Target, a DUF306 domain-containing protein from Weeksella: MMKIKNLFYTSFLSGLFGLSSCTTTAPSTQNEASSTTNLSLFGTWTLSELPKVDLKKSFPAKTPSLTFEPITKKFTGNSGCNNMFGGFSTSQNGLEFTGVGMTRMFCEGVDENAFTSALDNVKTYSIKNETLILYNADKKEVMRLKKSR

Starting design, an 81-residue minibinder: MKEKELKFKYKGKIIGIVYYNKDKPAEIVLKGFSKETAESMVKAAGFKVLKIEKLEDGSYLVIIRPLEDDLPPHIEFEMLR

The predicted pose of the binder on its target:
């Protein structure tokens, strides 16, 4: 399991399922990873918009981020202050965060709740041009994030 | 090598203590959390997981190594939803 921001690493893929016998197919064959929806979430996304929030004022030290691992269905992130972690599930355009935990340190001047409350309302997502857009149950945007790695 | 201490806290209580240095693996037992949550907690606290083993009482023994020389003296966790 990796906790590290994912600068692009070259993954090797094996074109031959039968010979995955060994391991040079390592990280082996991720055939299912290419197929549908989950892979588009892969990677690290940095908050770029939060409605009614001035990001520079609310997050002066570190911009909130989310990193998805679609194969394991785990995410990590940062709230602008604290490290976050948990799971997620997807359907076509559905996105649900589950088992969300975080550290609790104090960062003066960081509006951590603006990010965590928006995240708590997420029900669906879309991705266009390296922008991840998250929506609530009423289909209103609750945040936008840019691919950062 | 001198060991340092990092207390894991949850809901205001100490739920585990890691005694660590960069030269040896350290360990912590976490009770009351899923395997995935226990693993995520130690990573969020600044450790790399080397091994995780379920104990008979359902807790998890996590063998870990610090990623940095200096970690805070304690770290508190909150589970949101």

The site consists mainly of target strands, taking in K74, N83 to F85 and the stretch from F97 to R104, with T116, L119 and D120 on a nearby helix. Binder strand 6 runs along this stretch: E76, E78 and L80 form backbone hydrogen bonds with target R104, M102 and V100, respectively, and R81 forms a salt bridge with target D120. Binder helix 1 covers target K74, N83 and F85.

Nothing here is measured in an assay, and both the structures and the effects on binding are a model's predictions. Each candidate is built on and compared with the template, the best design up to that point.

The first candidate, E76M+E78D+L80F, ranks lower than the starting design. All three positions keep their backbone bonds, D78 still forms a salt bridge with target R104, and F80 rests on target V100 and M102 as the leucine does. However, the binder shifts and its M79 loses contact with target G101. The strand may fit less well, but no single substitution can be blamed.

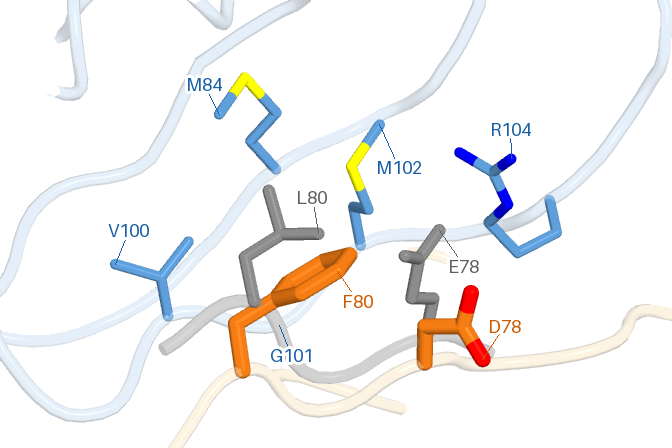
E78D and L80F, with old side chains in gray, new ones in orange and target M84, V100, G101, M102 and R104 in blue. These views use one predicted model apiece and draw its polar contacts as dashes; a bond that most other predictions lack is treated as absent in the text.

S40N+E76D is predicted to diminish binding. In helix 1, asparagine lies against target F85 just as serine does. In strand 6, the shorter aspartate keeps the backbone bond to target R104 but no longer packs against that residue. Either the lost packing or the extra bulk at position 40 could be responsible.

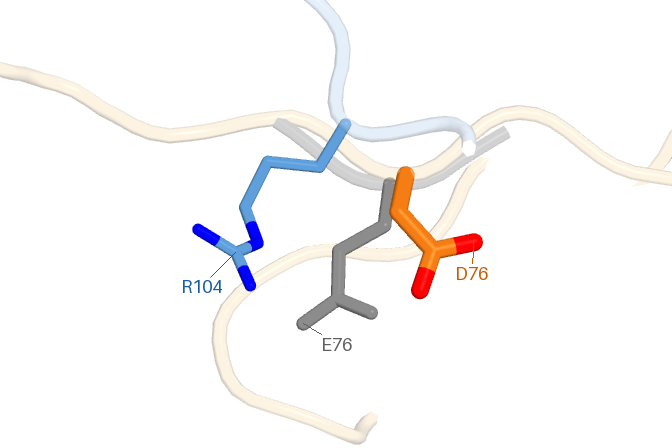
E76D beside target R104.

A44F is inferior by the score. The helix 1 alanine makes a backbone hydrogen bond to target N83 and touches target F85, whereas with phenylalanine the binder cannot be placed reliably. The ring is probably too large for a spot where the helix comes so close to the target.

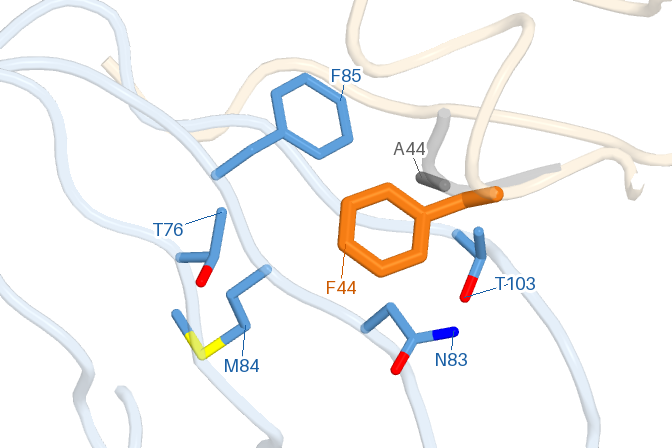
A44F with target T76, N83, M84, F85 and T103.

With K43E+E76D+E78M, predicted affinity increases. K43 in helix 1 has no stable partner, while E43 forms a salt bridge with target K74, replacing a like charge with an opposite one. D76 keeps its contacts with target R104 and adds a salt bridge to it. M78 gives up the glutamate's bridge to that arginine but lies against both target M102 and R104. Plausibly, position 76 now satisfies the charge while position 78 covers nonpolar surface, though the three effects are not separated. This candidate becomes the template.

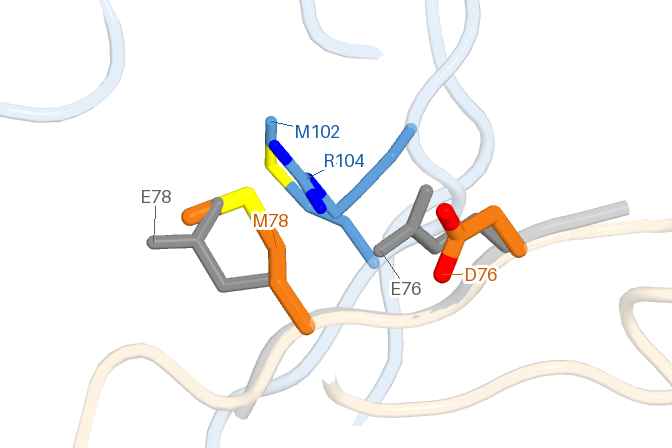
E78M and E76D next to target M102 and R104.

E39A+D76P+F77R ranks far lower, and no dependable bound arrangement emerges. The substitutions remove the acids that pair with target K74 and R104, and put a charge where F77 lies on target F85 and T103. Proline also lacks an amide hydrogen and tends to disrupt strand pairing. Any of these could contribute.

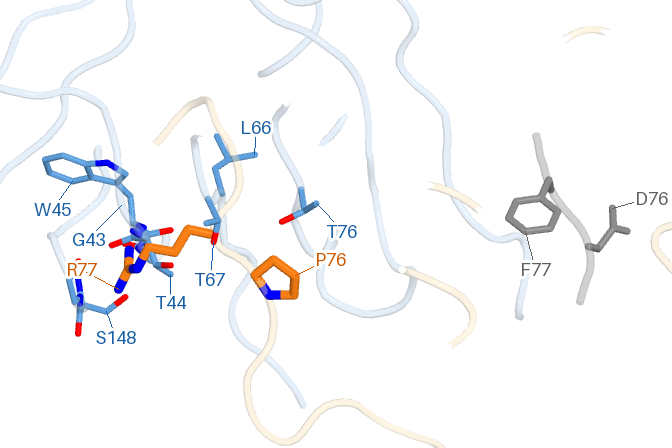
F77R and D76P laid onto the template's pose, with target residues including W45, T46, L66 and T76.

I63Y leaves predicted affinity essentially unchanged. Neither isoleucine nor tyrosine at this strand 5 position makes lasting contact with the target, which fits a neutral result. The template keeps I63.

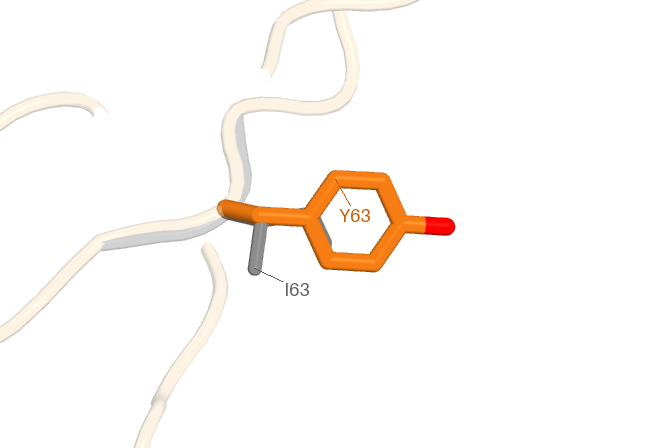
I63Y, with the old binder laid onto the new pose and no target residue close enough to draw.

E43L+M78E is predicted to diminish binding greatly. Leucine in helix 1 loses the salt bridge to target K74 and only grazes target T76. Glutamate at 78 regains its bridge to target R104 but stops packing on target M102, although the backbone bond remains. The restored charge pair apparently does not make up for the combined losses.

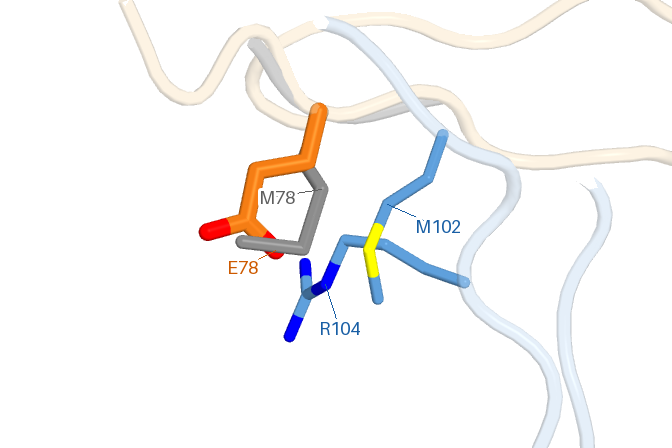
M78E with target M102 and R104.

The candidate M41V+M79S+L80P is far inferior by the score and has no well-defined position on the target. In the template, M41 and M79 both meet target F85, M79 also covers target G99 and G101, and L80 bonds to the backbone of target V100. Shortening both methionines probably strips away nonpolar packing, while proline may break the strand pairing.

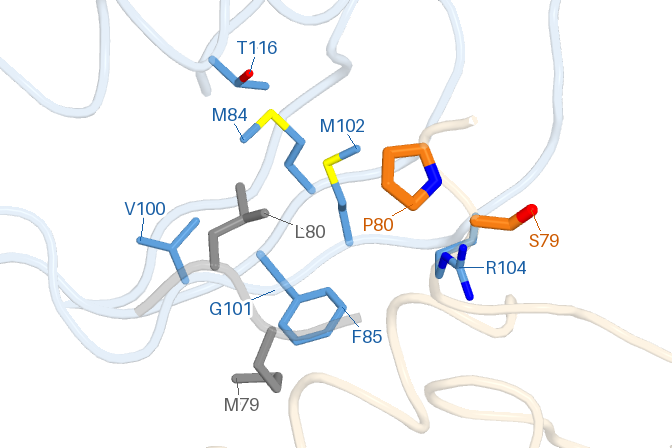
L80P and M79S laid onto the template's pose, with target residues including F85, V100, G101 and M102.

Predicted affinity decreases sharply with D76Y. The aspartate holds target R104 through a backbone bond, packing and a salt bridge, and the tyrosine variant yields no trustworthy complex. As the only substitution, it shows that this strand 6 position is sensitive, probably to lost charge, added bulk or both.

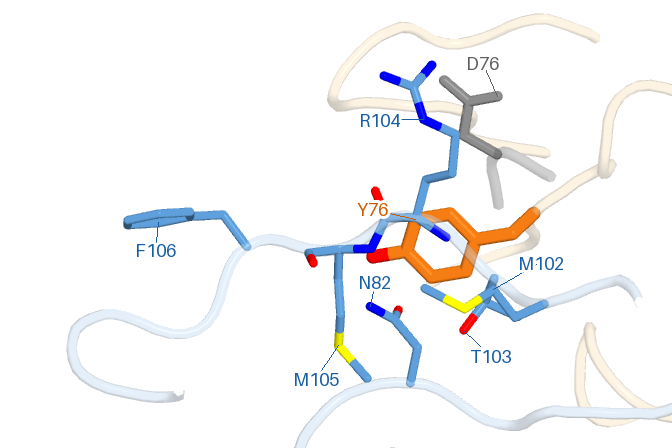
D76Y laid onto the template's pose, near target N82 and M102 to F106.

S40R ranks far below the template. The small helix 1 serine sits against target F85, and with arginine the binder's placement becomes uncertain. A long, positive side chain may crowd this spot and be repelled by nearby target K74.

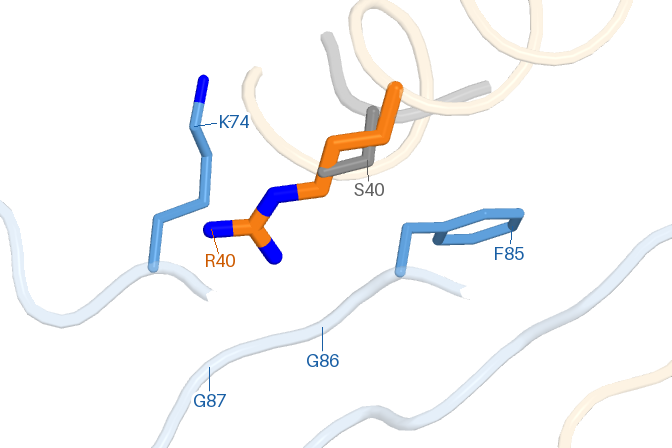
S40R with target K74, F85, G86 and G87.

For M41E+F77M, predicted affinity decreases steeply, and the model finds no convincing way to seat the binder. M41 from helix 1 and F77 from strand 6 normally converge on target F85, with F77 also touching target T103. Burying a carboxylate beside an aromatic ring is likely to be costly, and losing the flat face of F77 may add to the cost.

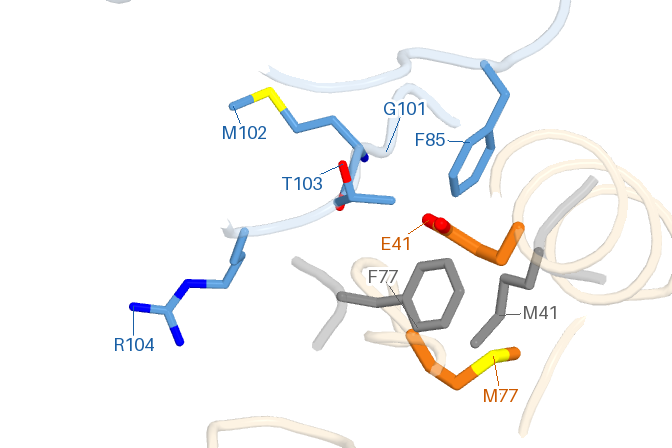
F77M and M41E laid onto the template's pose, with target F85 and G101 to R104.

A44V+R81F is predicted to boost binding. V44 lacks the alanine's backbone bond to target N83 but packs against target N83 and F85. At the end of strand 6, the template's R81 bonds to the backbone of target F97 and V100 and pairs with target D120. F81 retains only the V100 bond of these, adds a backbone bond to target G99, and settles against target V100, L119 and D120. This partly nonpolar patch between strand and helix appears to suit a ring, though the gain belongs to the pair. Both substitutions enter the template.

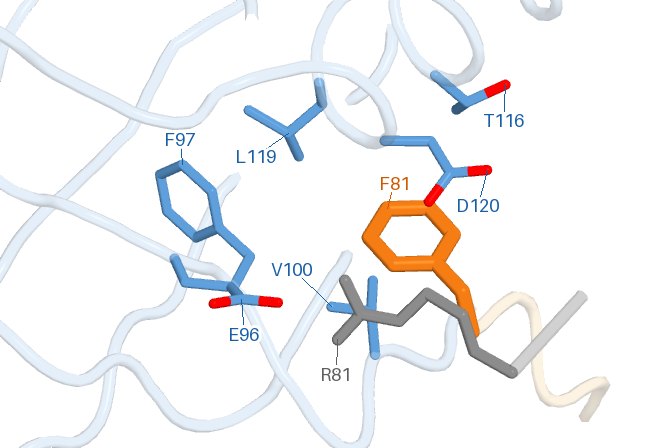
R81F among target E96, F97, V100, T116, L119 and D120.

E43N is superior by the score and is carried forward. The helix 1 salt bridge to target K74 disappears, and asparagine finds no regular partner, while binder M79 gains contact with target V100. The bridge is evidently dispensable here. A small adjustment along strand 6 may account for the gain, but the contacts do not establish that.

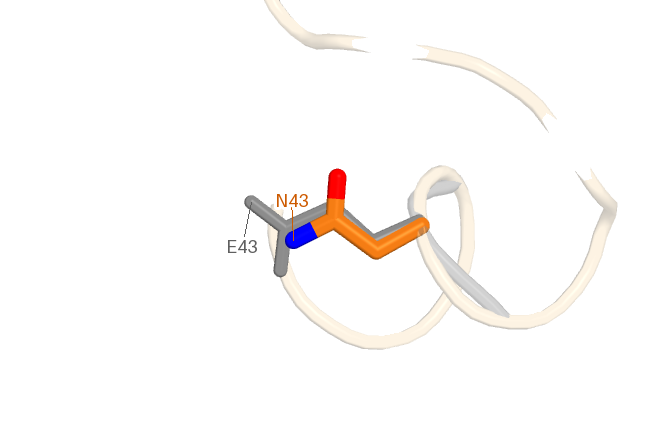
E43N, with the old binder laid onto the new pose and no target residue near enough to show.

K24E+M78E ranks much lower. Loop position 24 has no persistent target contact with either residue. E78 again trades packing on target M102 for a salt bridge with target R104. Elsewhere, M79 loses target V100, while V44 picks up a contact with target F85 that the current template lacks. M78E has now appeared in two large drops, which suggests that the methionine's packing matters, although neither candidate isolates it.

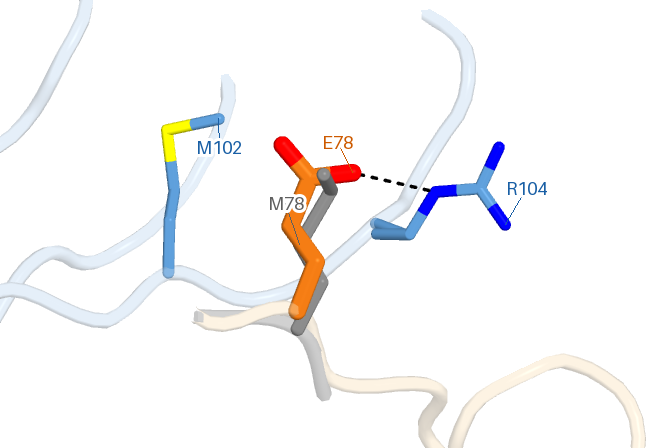
M78E alongside target M102 and R104.

A26V is far inferior by the score. Neither residue at this strand 3 position engages the target consistently, yet the binder adopts a different pose. Direct contacts do not explain the result, though the branched side chain might disturb the binder's own packing.

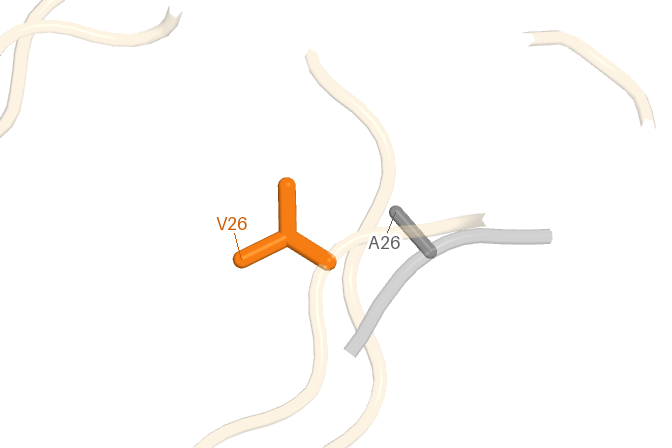
A26V, with the old binder laid onto the new pose and no target residue within drawing range.

D76E+L80S+F81L is predicted to diminish binding substantially. E76 preserves the aspartate's contacts with target R104. S80 keeps its backbone bond but loses the leucine's packing on target V100, M102 and T116. L81 still touches target V100, but gives up target L119 and D120 and the backbone bonds to target G99 and V100. The binder shifts, and M79 comes away from target G99 to G101. These losses point to a loosened end of strand 6 as the likely cause.

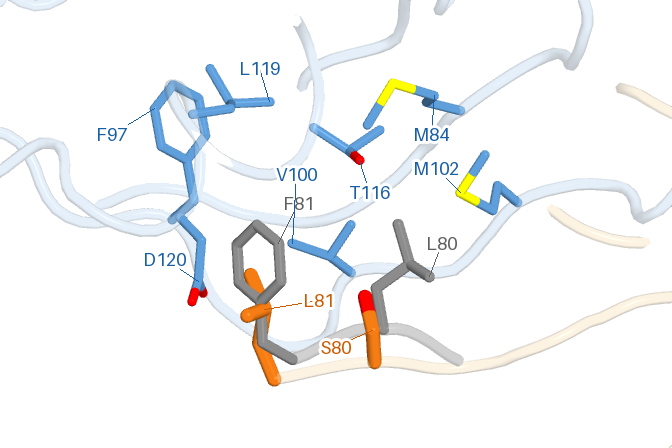
F81L and L80S with target residues including V100, M102, T116, L119 and D120.

The best design overall is the template produced by E43N. It carries K43N+A44V+E76D+E78M+R81F relative to the start, ranks far higher than the start, and has a confidently predicted interface.

Its sequence: MKEKELKFKYKGKIIGIVYYNKDKPAEIVLKGFSKETAESMVNVAGFKVLKIEKLEDGSYLVIIRPLEDDLPPHIDFMMLF

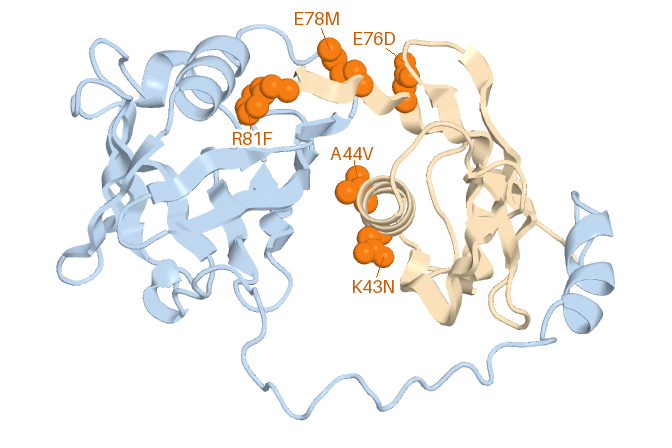
The whole final complex, with the target in pale blue, the binder in pale orange and side chains that differ from the start as orange spheres.

Against this target, the predictions favor a binder strand that pairs with the backbone of target G99, V100, M102 and R104 and carries mostly nonpolar side chains. The preferred pattern is an acid at binder position 76, aspartate in the best design, for target R104, with methionine at 78 over target M102. F77 covers target F85 and T103, M79 lies along target G99 to G101, and L80 and F81 reach from target V100 toward the target's helix. Most of these preferences rest on combined substitutions.

On helix 1, the predictions favor a small residue at 40 and methionine at 41 against target F85, and a compact one such as valine at 44. E39 pairs with target K74, while neutral asparagine ranks higher than a second acid at 43. They argue against large side chains at 40, 44 and 76, charges facing target F85, an acid in place of M78, and prolines or small polar replacements for the packing residues of strand 6. Alanine at 26 is also worth keeping, even though it lies outside the interface.